Side-chain substitutions in a nanobody against a bacterial response regulator

The starting design was a 126-residue nanobody, modelled with its CDR3 loop lying along a strand of its target, a response regulator from Pseudomonadota. All structures and binding effects described here were predicted by computation rather than measured.

The target sequence, possibly a single domain of the protein, was: MRVLLVDDDPFVRRVIAQELLSDLRIQLEGQAGTLREGRRLLMQHEFDVLMVDIRLGDGSGFELIEEAKKHRSAAE

The starting nanobody sequence was: EVQLQASGGGLVQAGGSLRLSCAASGRYFKYMDIAWFRQAPGKEREFVTAIYALPGSTSYTDSVKGRFTISRDNAKNTVYLEMNSLKPEDTAVYYCATPKRVVLGPSISIGDYAYWGQGTQVTVSS

The predicted pose of the binder on its target:
Amino acid sequence: MRVLLVDDDPFVRRVIAQELLSDLRIQLEGQAGTLREGRRLLMQHEFDVLMVDIRLGDGSGFELIEEAKKHRSAAE
Amino acid sequence: EVQLQASGGGLVQAGGSLRLSCAASGRYFKYMDIAWFRQAPGKEREFVTAIYALPGSTSYTDSVKGRFTISRDNAKNTVYLEMNSLKPEDTAVYYCATPKRVVLGPSISIGDYAYWGQGTQVTVSS
Repeated sequence: MRVLLVDDDPFVRRVIAQELLSDLRIQLEGQAGTLREGRRLLMQHEFDVLMVDIRLGDGSGFELIEEAKKHRSAAE
Repeated sequence: EVQLQASGGGLVQAGGSLRLSCAASGRYFKYMDIAWFRQAPGKEREFVTAIYALPGSTSYTDSVKGRFTISRDNAKNTVYLEMNSLKPEDTAVYYCATPKRVVLGPSISIGDYAYWGQGTQVTVSS
């Protein structure tokens, strides 16, 4: 299961990444700390799960969810 | 900023009904998953029910299925919990909460509801 993780706190992001990687079924395809970087991940990687903090320093994680849904019109 | 306010608690006789409200702030209410938890004296906080924005489904713990109904009103930025056929075992402080992160795709179990409303007391007398 390929995961993209977007969270603006590097310590929280590290903890979450380690918890995700403890499950051998999970592949962490990318991490980002901002909405802008998150958008780049959406274009650069195929993924099954997007996890995004609802508050990011440069905008709302909800915006990234909306964009991911459009990008995945065939992928969900 | 995410802010939640739970209200509508009170004292009711067994078999009675009550409706709780969770008012949420912010322009992204339509994407917010909102869950109700409860905590009885001397017990850990437990999941009761949730309404999910994506895809708009609901979930209930077994002990409340058929008795409780969760719904949302996007015009009022409010989630409702209608509680019917109340039992003394439903006595608890009820909290509404929303996750810190939004997840698109298959569920991954990292439970962190980070934004919590103040609790509202529900007391069901015999």

Residues are numbered sequentially along each chain, not by an antibody scheme. In CDR3, K100, V102 and L104 made backbone hydrogen bonds with target I54, V52 and L50, much like an added strand in a sheet. Binder R101 formed a salt bridge with target D7, while P106, I108 and I110 covered a nonpolar patch formed by target M1, L20 and V49. From CDR1, Y28, Y31 and M32 gathered around F62 on a target helix.

The first design carried L104->E in CDR3, which was predicted to reduce binding. The leucine had rested against target A68 and K69, whereas the variant could not be placed reliably. A charged carboxylate probably made a poor replacement for a nonpolar side chain against this helix.

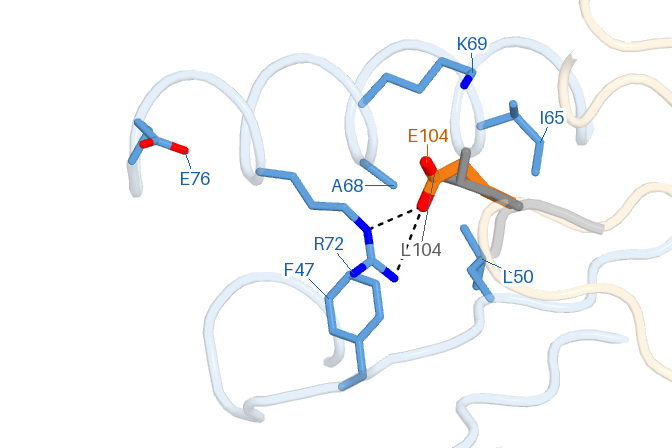
L104->E is shown near target L50, A68 and K69, with the old side chain gray, the new one orange and the target's residues blue. Dashes in these pictures mark polar contacts in a single prediction; the text goes by what most predictions agree on, which may be fewer bonds.

The computed outcome of R101->W was essentially no change, so the starting design was kept. Besides its salt bridge, the arginine had touched target I16, V52 and D53. The tryptophan variant had no dependable modelled position, so contacts could not explain the tie.

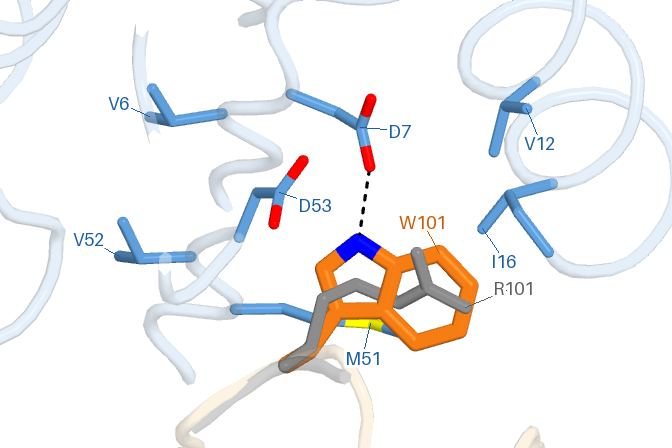
R101->W is shown with target D7, I16, V52 and D53.

R101->Y was evaluated next, and the prediction was favorable. The tyrosine hydrogen-bonded to target D7, kept the contacts with I16, V52 and D53, and added M51. Binder I110 also gained contact with target E19 and M51. A ring tipped with a hydroxyl plausibly suited this partly nonpolar, partly acidic site. This became the best design so far.

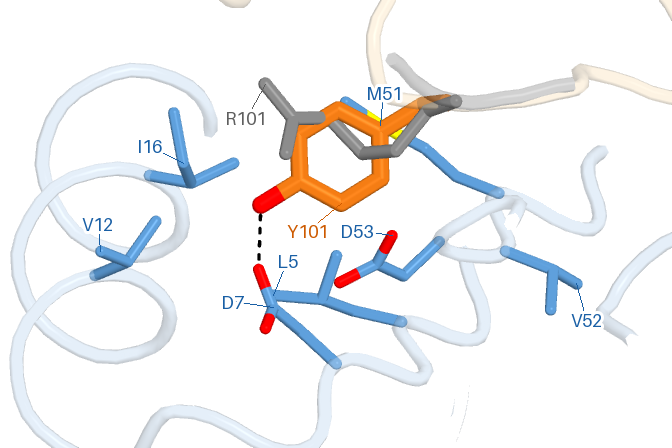
R101->Y is shown with target D7, I16, M51, V52 and D53.

For predicted binding, P55->R in CDR2 was beneficial, and it was carried forward with Y101. Neither the proline nor the arginine made a lasting contact with the target, so the interface offered no direct explanation.

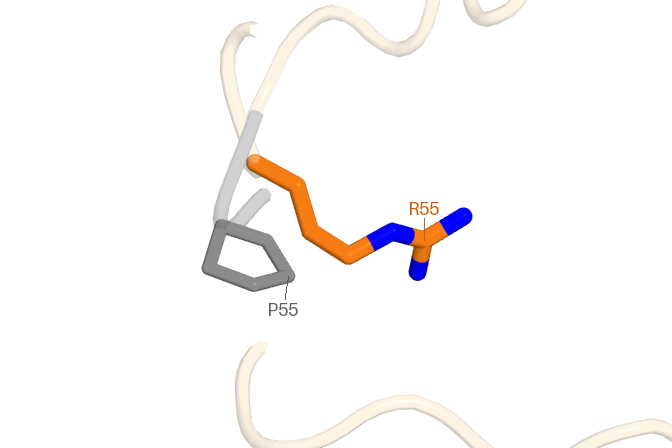
P55->R is shown with no target residue near enough to draw.

The Y31->W variant, set against the best design so far, was a weaker binder in the model. The tyrosine had lain against target F62, I65, E66 and K69, and the tryptophan kept all but I65. The larger ring may have fitted the helix surface less closely, and Y31 stayed.

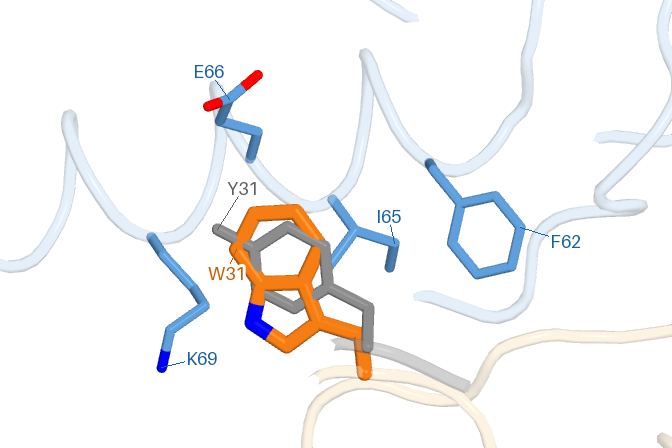
Y31->W is shown with target F62, I65, E66 and K69.

The P99->T variant was expected to bind more weakly than the best design so far and was dropped. Both residues at this CDR3 position only grazed target I54, so contacts did not account for the loss. Proline's restricted backbone may have helped shape the loop just ahead of the paired strand.

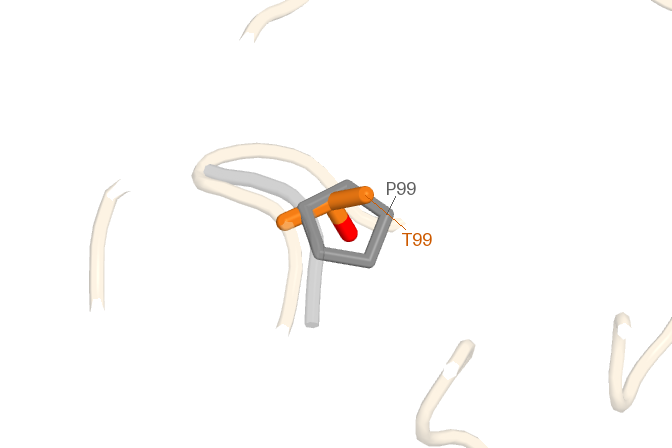
P99->T is shown with no target residue near enough to draw.

After I108->E, predicted binding fell. The isoleucine had nestled against target M1, L20 and V49, but the glutamate held no contact. The pose shifted: binder P106 lost target M1, and binder I110 lost target E19 and L20. A new salt bridge from binder E1 to target R55 and a contact from binder V2 to target I54 did not compensate. The nonpolar patch apparently disfavored a charge, and I108 was retained.

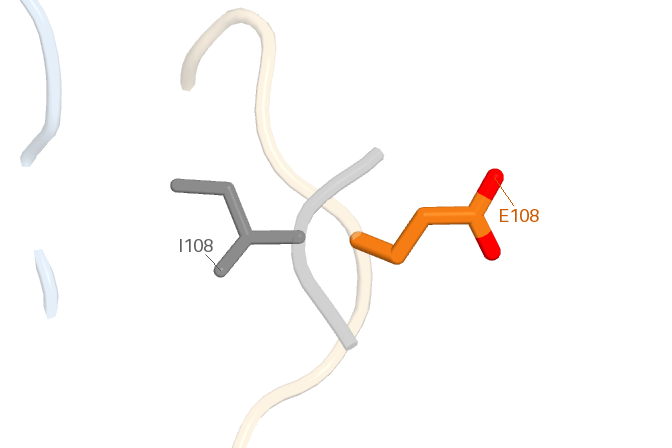
I108->E is shown with the old binder laid onto the new pose and no target residue near enough to draw.

The computed result of combining Y52->S in CDR2 with S109->G and I110->L in CDR3 was no appreciable change. Binder positions 52 and 109 had no persistent target contact before or after. At 110, leucine kept target E19 and L20 but lost I16 and M51. The individual effects could not be separated, and the design was set aside.

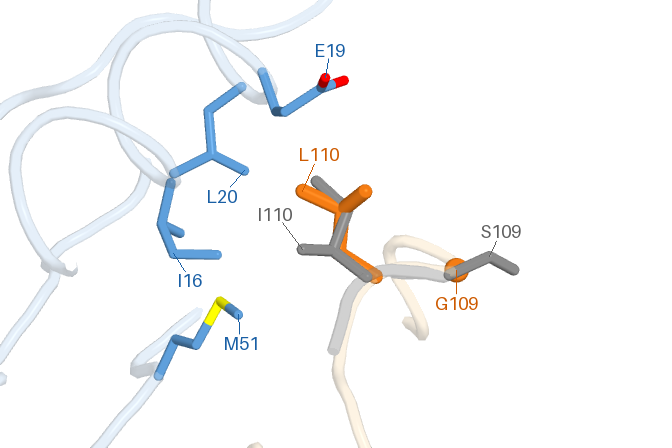
I110->L and S109->G are shown with target I16, E19, L20 and M51.

P99->Q and L104->P were evaluated together, and the prediction was strongly unfavorable. L104 had hydrogen-bonded to the backbone of target L50 and touched A68, K69 and R72, while the variant could not be positioned with confidence. Proline lacks an amide hydrogen and may have disrupted the strand pairing, although the loss of P99 could also have contributed. Neither substitution was kept.

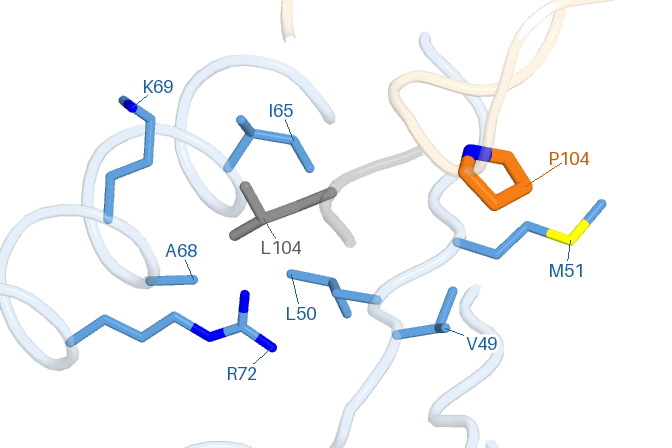
L104->P is shown laid onto the earlier design's pose, near target L50, A68, K69 and R72.

For modelled binding, Y101->V was detrimental, and the tyrosine stayed. Valine still touched target M51 and V52 but lost I16, D53 and the hydrogen bond to D7. Although binder E1 gained a salt bridge with target R55, the result suggested that position 101 needed more reach and a polar group.

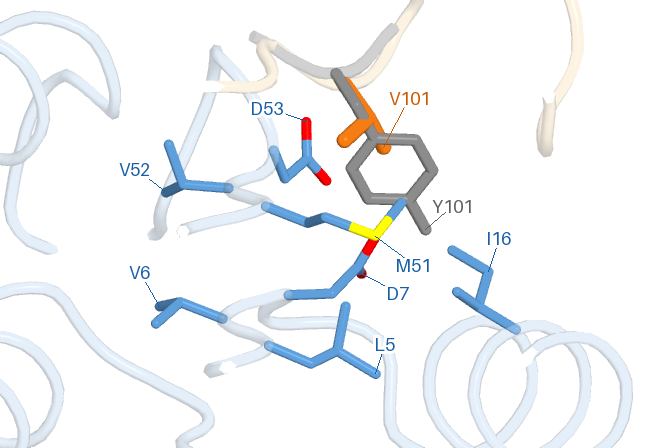
Y101->V is shown with target D7, I16, M51, V52 and D53.

Compared with the best design so far, the Y28->D variant was a weaker predicted binder and was discarded. Aspartate still touched target F62, but the pose changed. Binder M32, I108 and Y115 lost target F62, L20 and R55, respectively, while binder R27 gained target I54 and F62, and binder Y101 gained target L5. A small charged group was probably a poorer partner for F62 than an aromatic ring.

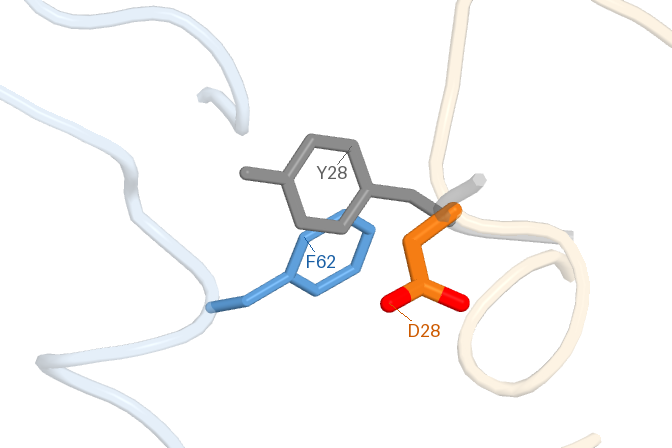
Y28->D is shown beside target F62, with the old binder laid onto the new pose.

The V103->I variant was expected to bind on par with the best design so far. Both side chains only brushed target V49, L50 and M51, so the extra carbon seemed to add little. The valine remained.

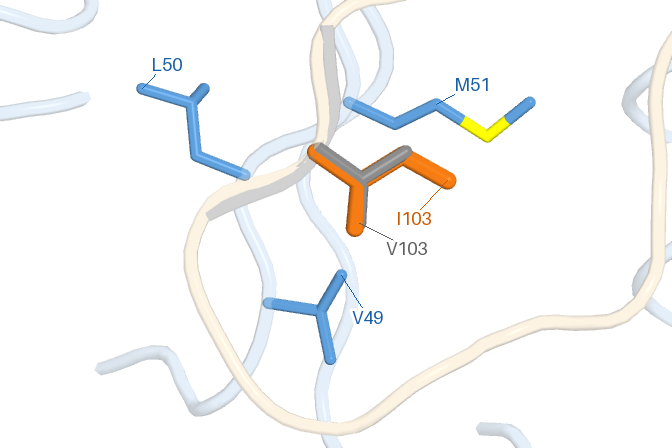
V103->I is shown with target V49, L50 and M51.

After Y52->S, S109->G and G111->I were made together, predicted binding improved, and all three were carried forward. None of these positions contacted the target consistently, before or after. Elsewhere, binder I108 gained target I26 and M51, while binder P106 lost target V49, suggesting an indirect adjustment of CDR3. The earlier neutral combination had shared Y52->S and S109->G, but it had also contained I110->L, so the gain could not be assigned to G111->I alone.

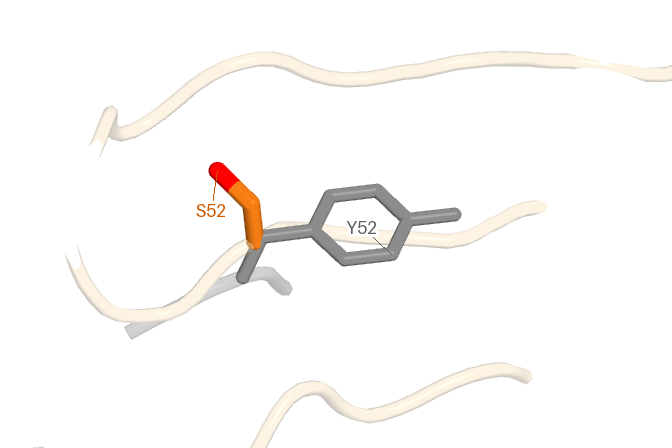
Y52->S is shown with no target residue near enough to draw.

The computed outcome of S52->Y with Y101->H was an improvement, making this the best design so far. The restored binder Y52 had no stable target contact. Histidine kept the hydrogen bond to target D7 and the contacts with M51, V52 and D53, but lost I16, and binder I108 lost target I26. A compact polar ring may have suited the site, but no new contact explained the gain, and neither substitution was tested alone.

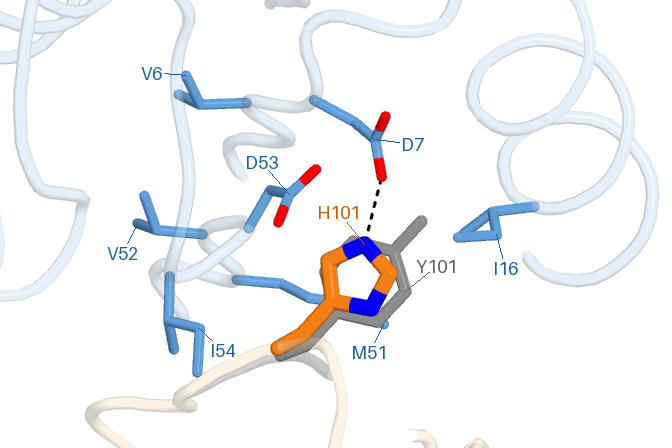
Y101->H is shown with target D7, M51, V52 and D53.

When Y31->L was evaluated, the prediction was neutral, and the tyrosine was kept. Leucine preserved contact with target F62 and E66 while giving up K69 and a hydrogen bond to E66, and binder P106 regained target V49. That hydrogen bond therefore appeared dispensable.

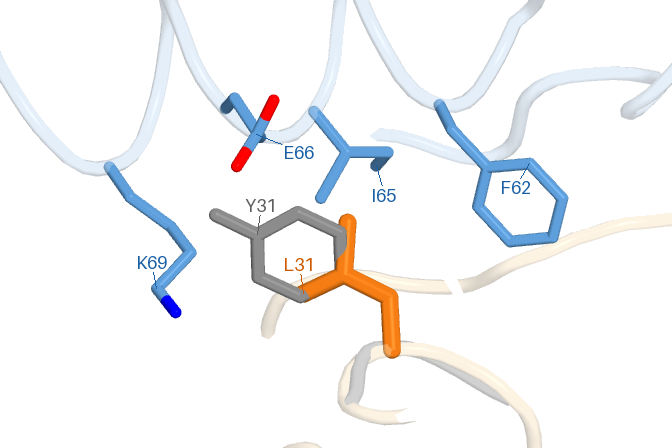
Y31->L is shown with target F62, I65, E66 and K69.

For predicted binding, Y28->M was severely detrimental, and it was not adopted. Methionine still touched target F62, but binder L54 in CDR2 lost target K69. These modest changes did not explain the size of the loss. With both aspartate and methionine faring worse, the tyrosine ring seemed to supply something that contact alone did not.

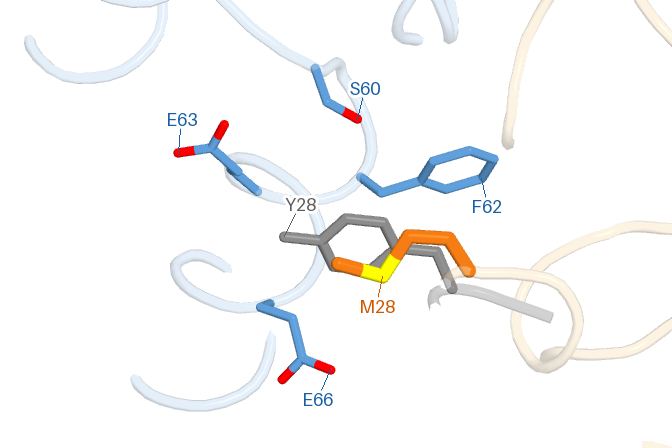
Y28->M is shown with target S60, F62, E63 and E66.

The best design overall carried P55->R, R101->H, S109->G and G111->I. It was predicted to bind far better than the starting design, and its interface was modelled with confidence.

Its sequence was: EVQLQASGGGLVQAGGSLRLSCAASGRYFKYMDIAWFRQAPGKEREFVTAIYALRGSTSYTDSVKGRFTISRDNAKNTVYLEMNSLKPEDTAVYYCATPKHVVLGPSIGIIDYAYWGQGTQVTVSS

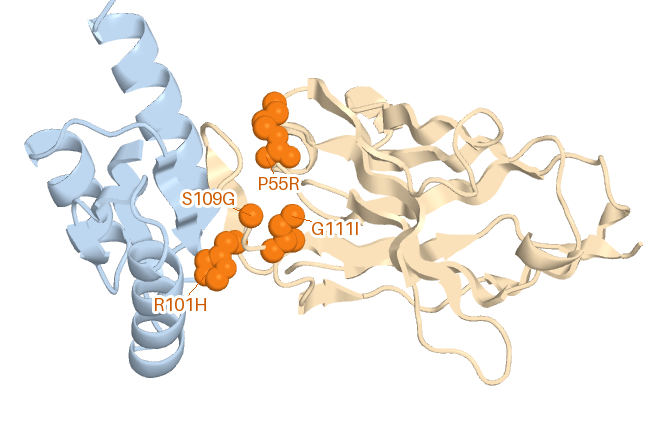
The whole final complex is shown with the target pale blue, the binder pale orange and the side chains that differ from the start as orange spheres.

Against this target, the predictions favored a CDR3 that paired its backbone at K100, V102 and L104 with target I54, V52 and L50. In the best design, binder K100 also formed salt bridges with target D7 and D53, and binder V102 lay against target F62 and I65. Position 101 did best with a ring able to hydrogen-bond to target D7, either histidine or tyrosine. Nonpolar side chains were favored at 104, against the helix, and at 108, which joined I110 in covering target L20 and M51. Around target F62, the predictions preferred tyrosine at binder position 28 and accepted tyrosine or leucine at 31.

The predictions argued against acidic residues at binder positions 28, 104 and 108, methionine at 28, tryptophan at 31 and valine at 101. They also favored keeping P99 and, less certainly, keeping proline out of the paired strand. Some predicted gains came from positions without lasting target contacts, so loop residues outside the interface were also worth varying.